Researcher: The target is a DUF1795 domain-containing protein from Winogradskyella.

Target sequence: MKKLIFLFVLTFSFIAFSQVNKLNFEDVKFDIEVDESIYIHKKENSYFTETQSSAMQFNLLPKSYGELKKRMLESQKESYKEEIEINDVKMLLMRTTQVNDDVEYTIAIYCKEINTNSTLVLNSFYKTEEEKIMKPLIEKAVLSAKLKE

Starting minibinder: SSEREERKIKKMLIRSEMMLLEMVFEVEIRELIDMMEEMEESGKLGEEDEEEFEEALEELKEEYDEKKESFERELEKLQ

Co-folded model of the target and the binder:
């Protein structure tokens, strides 16, 4: 478990850091209400289930929610994306599915305004068959997420 | 079987990162296009400006193509 968790977090963080220059780095901290009875492994802004079949990674994008929304909804790429509302909080949601070794996974990206100039970006995945359990947990976490003072 | 499960998880990490990369790339492309269109509409877009925007778009595309290909090579190793 420690070796798998270490490789997972290192790979995930390294790829995101090296491939996406506009996202936050290790210095940004969040306060997040996560169900730690299910997402029992935590490293920095990433949370994983015991088997790592689901993960959440929280990032800060230095772009306002309004600007991000404008560009994402105007994109010509035909992917599942929409603005949703959870408990009166607007978010952007992008979803796709991927079959990985005969198991279907859902990849979901949530974007929520975190302050005037920045957007919280949650990148997550879970087994599609577990959506009824995992999606509410992920949405509760993103709804609760705030910058740590 | 433990090794199979690790490969599956690593593939999912890579695929989720590729989706995030695509999102950021789309946003950056739109920003450049919007800036060029605003300059054109205001009459401030000269030939030199158009050339600079075309170079910026090409560089951005090359950077993201290289990163995407790097992800694809990592996925291939996990087959």

Modeller: All structures and binding effects here are computed, not measured, and may be mistaken.

Researcher: The first trial changes M to A at position 12 and E to I at position 31, in the binder's first helix. M12 lies against target N100, Y105, I107 and F125, while E31 forms a salt bridge with target K63 and touches R71. What happens?

Modeller: The pair is predicted to be severely damaging, so the starting design remains the baseline. The binder shifts, leaving A12 against target Q52 and I31 against target F8 and F12. Losing a large nonpolar side chain or a charge pair could each be responsible.

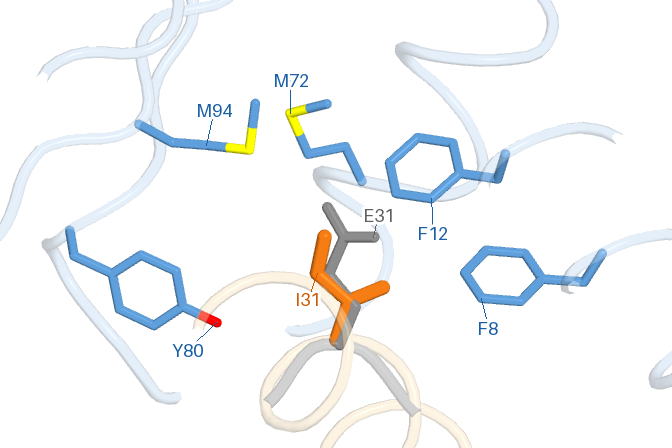
E31I near target F8 and F12, with the old binder overlaid on the new pose, the old side chain gray, the new one orange and target residues blue. Dashes in these pictures mark polar contacts in a single prediction; the description keeps to bonds found in a majority of the models.

Researcher: Next come S to A at position 16 and V to L at position 24. S16 hydrogen-bonds to target N123 through backbone, and V24 has no stable contact.

Modeller: This ranks higher and becomes the baseline. A16 keeps the bond, L24 reaches target L61, and binder M23 picks up target I109. Alanine favors helices and leucine extends the nonpolar surface, so either may contribute.

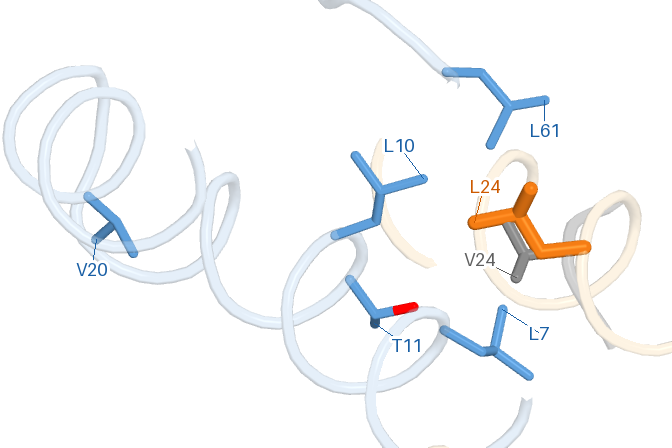
V24L with target V20 and L61.

Researcher: What about A to H at position 16, with L to M at position 60? A16 has that bond to target N123, while L60, in the second helix, makes no lasting target contact.

Modeller: The design ranks far lower and is dropped. Its placement is too uncertain to read contacts from. Histidine may be too bulky so near the target's strand, though the second mutation could also matter.

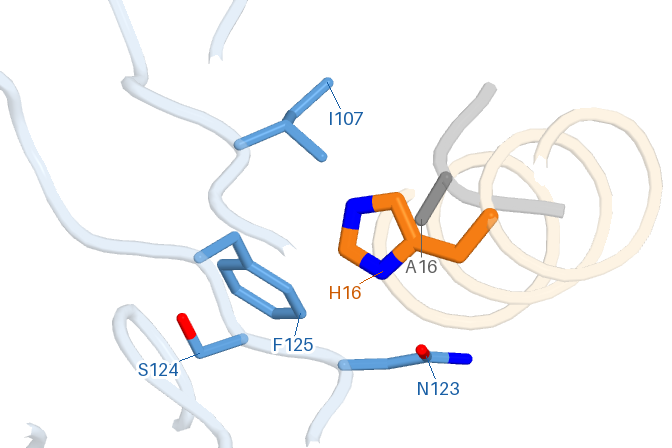
A16H with target I107, N123 and F125.

Researcher: And E to D at position 28, where the glutamate has no consistent target partner?

Modeller: That is predicted to be damaging, and the baseline stands. The binder moves, and D28 only grazes target K63. The contacts explain little, but aspartate's poor fit in helices is a possible cause.

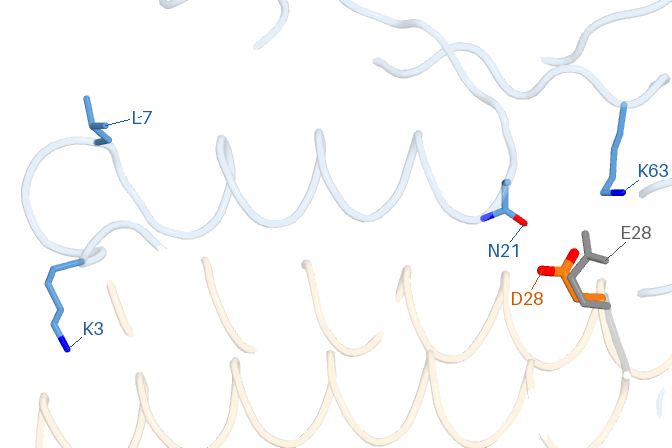
E28D with target N21 and K63.

Researcher: Now take K to E at position 11 and L to N at position 24. K11 touches target N100 and pairs with D101, and L24 rests against target L61.

Modeller: It ranks much lower, with no reliable binding arrangement, and is discarded. Glutamate could repel target D101, and asparagine puts a polar group where leucine met a nonpolar surface. The trial cannot separate these effects.

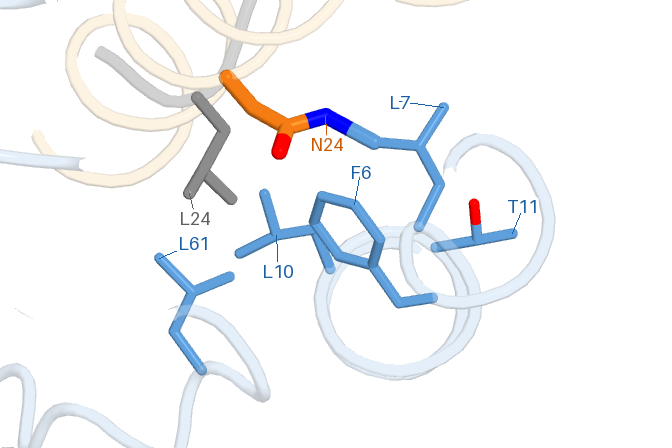
L24N with target L7, L10 and L61.

Researcher: How does E to Q at position 17 fare? The glutamate touches target I15.

Modeller: It is predicted to be advantageous and is carried forward. In a shifted pose, Q17 hydrogen-bonds to target T11, Q57 and the backbone of F8, and lies against F8, T11 and I15. A neutral amide, able to donate and accept hydrogen bonds, may suit these uncharged surroundings.

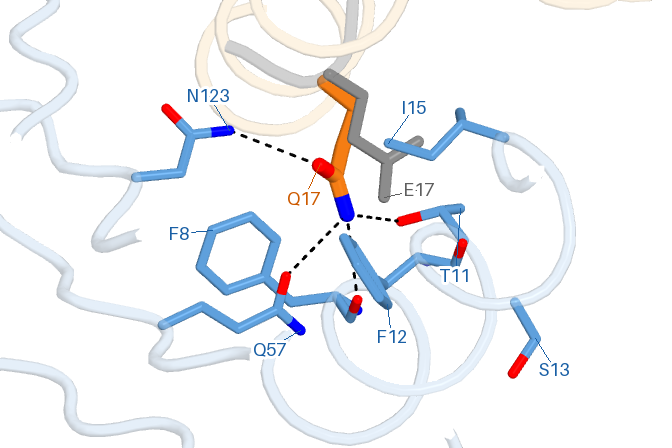
E17Q with target F8, T11, I15 and Q57.

Researcher: Then there is S to V at position 1, at the binder's tip, with no regular target contact.

Modeller: The mutation is predicted to be tolerated, leaving the baseline unchanged. The pose moves, but valine finds no partner either, which probably explains the indifference.

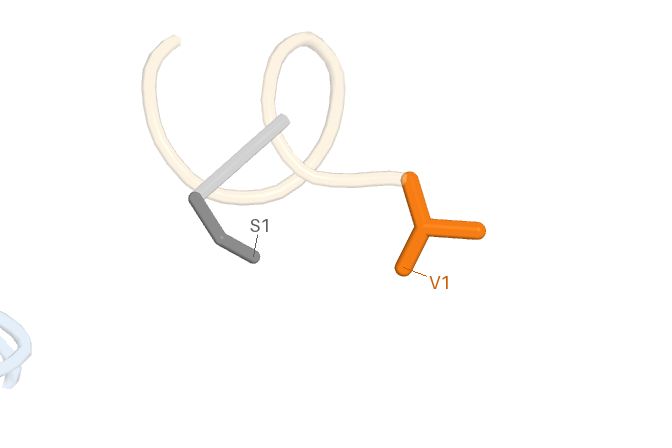
S1V, with the old binder overlaid on the new pose and no target residue near enough to draw.

Researcher: What of E to I at position 22? In this baseline, E22 has no persistent partner on the target.

Modeller: It ranks lower, so glutamate stays. I22 makes no stable contact, and binder Q17 loses its bond to the backbone of target F8. E22 pairs with target K77 in the starting model, so its charge may still help, but the cause is unclear.

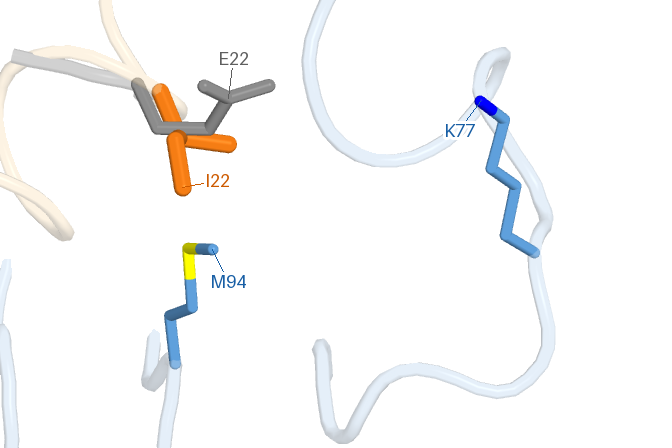
E22I with target K77 and M94.

Researcher: Suppose we change E to S at position 28, which now touches target V20.

Modeller: The ranking is about level, and the baseline is kept. S28 hydrogen-bonds to target S13 as the binder shifts, gaining contacts around target V20 and losing others at L4 and L7. These may offset each other.

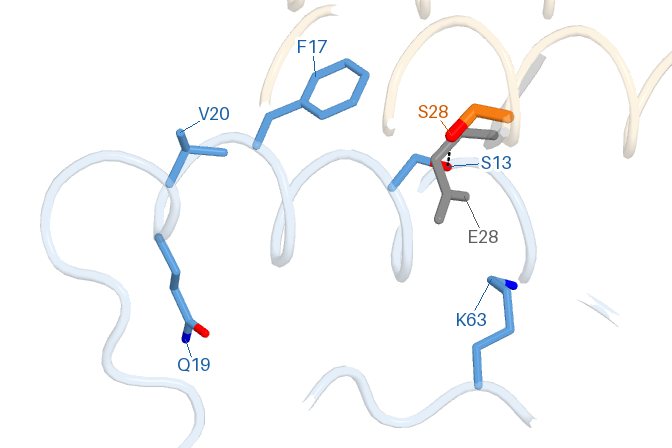
E28S with target S13, V20 and K63.

Researcher: In the second helix, consider E to V at position 63 and F to Y at position 71. Binder E63 touches target F17, and binder F71 lies against target T11, F14 and I15.

Modeller: Together they are predicted to be damaging, and neither is retained. The pose changes, with V63 meeting target F12 and S13, and Y71 meeting target V20. Valine's weak helix preference or tyrosine's added hydroxyl might unsettle the packing.

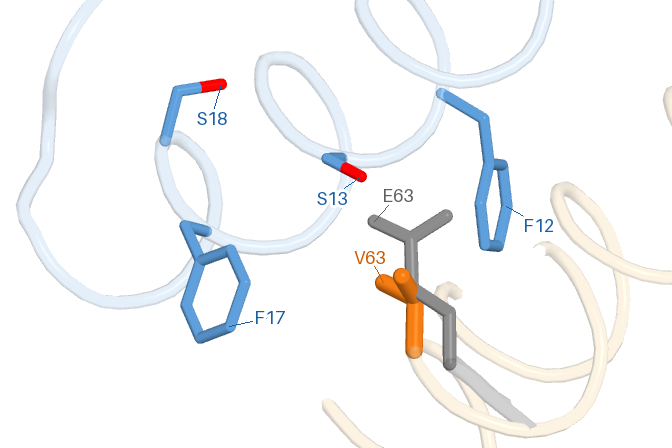
E63V with target F12, S13 and F17.

Researcher: Another pairing is E to Y at position 31 with E to D at position 63. E31 engages target K63 and R71, and binder E63 touches target F17.

Modeller: This falls far below the baseline and is set aside. The binder repositions, with Y31 against target V9 and R71, and D63 still at target F17. As with isoleucine at 31, the salt bridge to target K63 disappears. That suggests the charge matters, although both designs carry a second mutation.

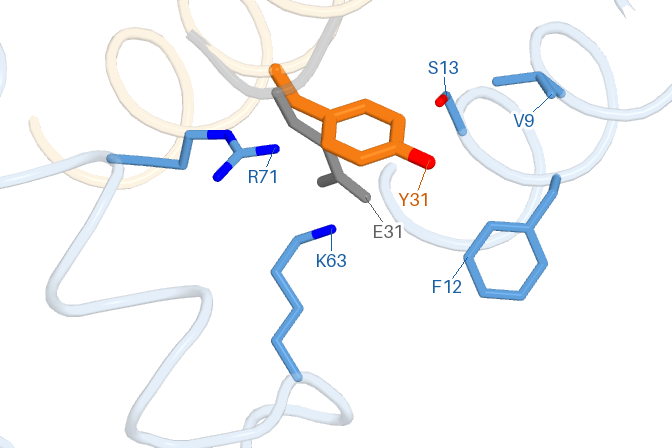
E31Y with target V9, K63 and R71.

Researcher: What about I to F at position 9 and R to Y at position 15? I9 contacts target L4 and Q52, and R15 contacts target Q98.

Modeller: The combination ranks higher and becomes the baseline. With the pose adjusted, F9 nestles among target F48, Q52, A55 and F125, while Y15 stays against target Q98. Binder K11 gains a hydrogen bond to target N100, and binder E26 one to target S75. Filling an aromatic patch with phenylalanine is a plausible reason, but tyrosine may share the credit.

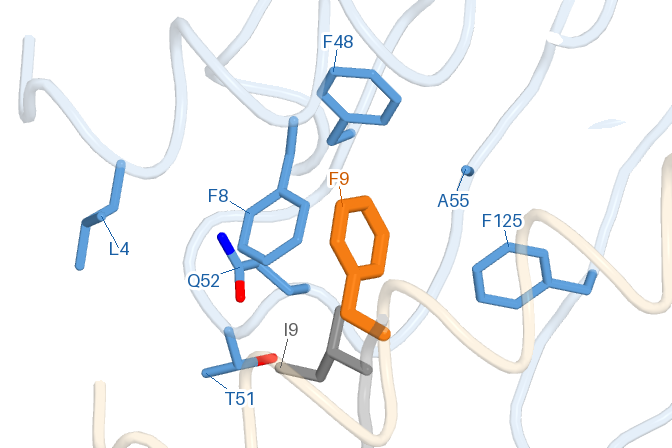
I9F with target F48, Q52, A55 and F125.

Researcher: Next are K to R at position 11 and L to M at position 13. K11 hydrogen-bonds to target N100, and L13 leans on target F125.

Modeller: Both together are predicted to be tolerated, without displacing the baseline. Despite a shift, R11 keeps the bond and adds a salt bridge to target D101, while M13 still meets target F125. Each preserves the side chain's character, which probably explains the tie.

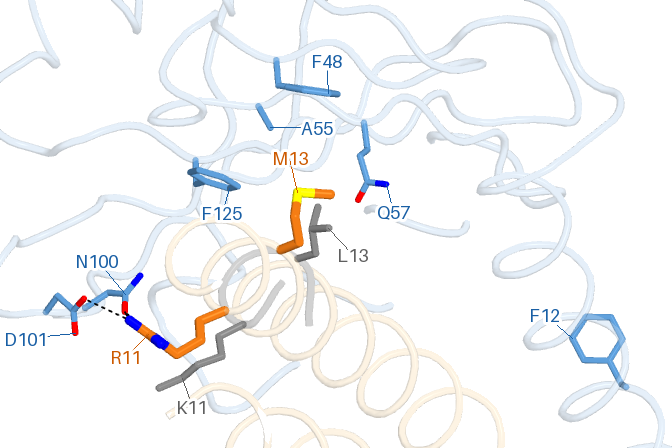
L13M and K11R with target N100, D101 and F125.

Researcher: And L to F at position 20 with E to Q at position 28? L20 touches target I109, while E28 now lacks a stable partner.

Modeller: The ranking hardly moves, so the baseline holds. F20 lies against target V20 and V121, and Q28 touches target F12 and hydrogen-bonds to S13. Binder Q17 loses its bond to target Q57, so the design seems to trade contacts with no net gain.

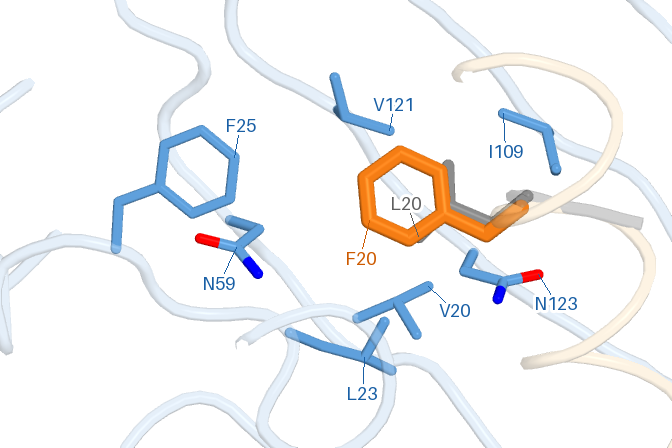
L20F with target V20, I109 and V121.

Researcher: Take L to I at position 20 and R to S at position 30. L20 sits against target I109, and R30 touches target R71 and forms a salt bridge with E74.

Modeller: This ranks alongside the baseline and is not adopted. In a shifted pose, I20 contacts target I109 and N123, while S30 makes a backbone hydrogen bond with target R71. Position 20 appears to accept various nonpolar shapes, and the lost salt bridge looks replaceable here.

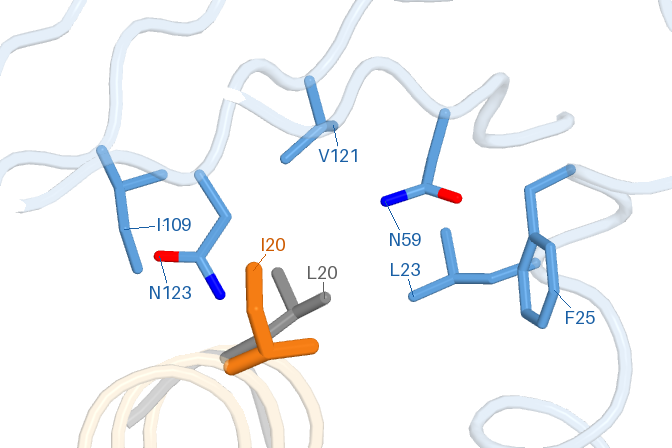
L20I with target I109, V121 and N123.

Researcher: How about M to K at position 19? The methionine spreads across target M94, R95, T96, I107 and I109.

Modeller: Lysine is predicted to be tolerated, though the baseline keeps methionine. K19 retains target T96, I107 and I109, and binder M23 gains target C111. Lysine's long carbon chain can probably stand in for much of methionine's nonpolar surface.

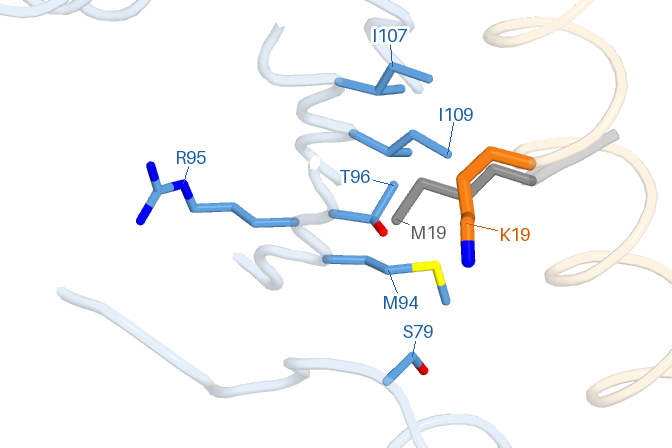
M19K with target T96, I107 and I109.

Researcher: What happens with Q to E at position 17 and E to K at position 28? Q17 hydrogen-bonds to target Q57, and E28 has no firm contact.

Modeller: The design ranks about the same, and the baseline remains. The pose shifts, with E17 touching target F17 and hydrogen-bonding to N21, and K28 bonding to target N24. Glutamine's earlier advantage may therefore depend on the pose and the other residues present.

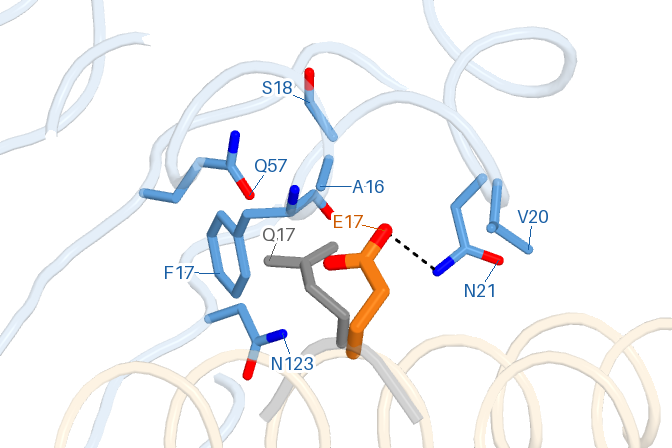
Q17E with target F17, N21 and Q57.

Researcher: Which design is best overall?

Modeller: The one combining I to F at position 9, R to Y at 15, S to A at 16, E to Q at 17 and V to L at 24. It ranks far above the start, with a confidently predicted interface.

Final sequence: SSEREERKFKKMLIYAQMMLLEMLFEVEIRELIDMMEEMEESGKLGEEDEEEFEEALEELKEEYDEKKESFERELEKLQ

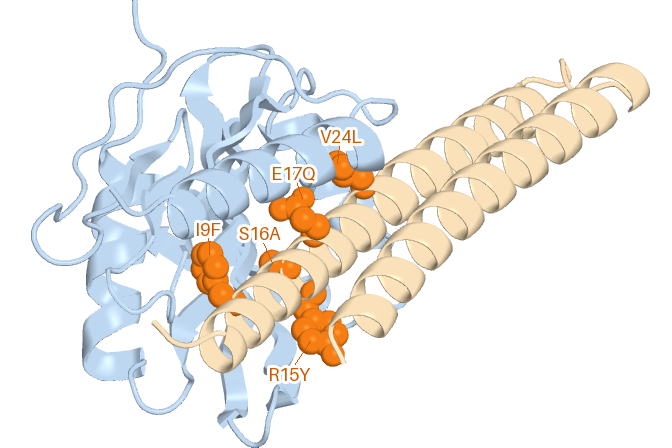
The final complex, with the target pale blue, the binder pale orange and side chains that differ from the start as orange spheres.

Researcher: So what does this target want from a binder?

Modeller: The predictions favor one long helix laying nonpolar side chains across the target's strands. Binder F9, M12 and L13 gather around target F125, with the aromatic F9 also reaching F48. Position 19 suits a long side chain over target I107 and I109, and position 20 accepts leucine, isoleucine or phenylalanine. Binder M23 and V27 cover target M72, with leucine beside them at 24.

Around that core, the models favor a positive residue at 11 near target N100 and D101, tyrosine at 15 against target Q98, and a small residue at 16 by target N123. Glutamine at 17 helps in some settings. Glutamates at 22 and 31 suit target K77 and K63.

The predictions argue against isoleucine at 22 and aspartate at 28. With less certainty, since these mutations come in pairs, they also disfavor shrinking 12, enlarging 16, making 11 acidic or 24 polar, removing the charge at 31, and altering 63 or 71 in the binder's second helix.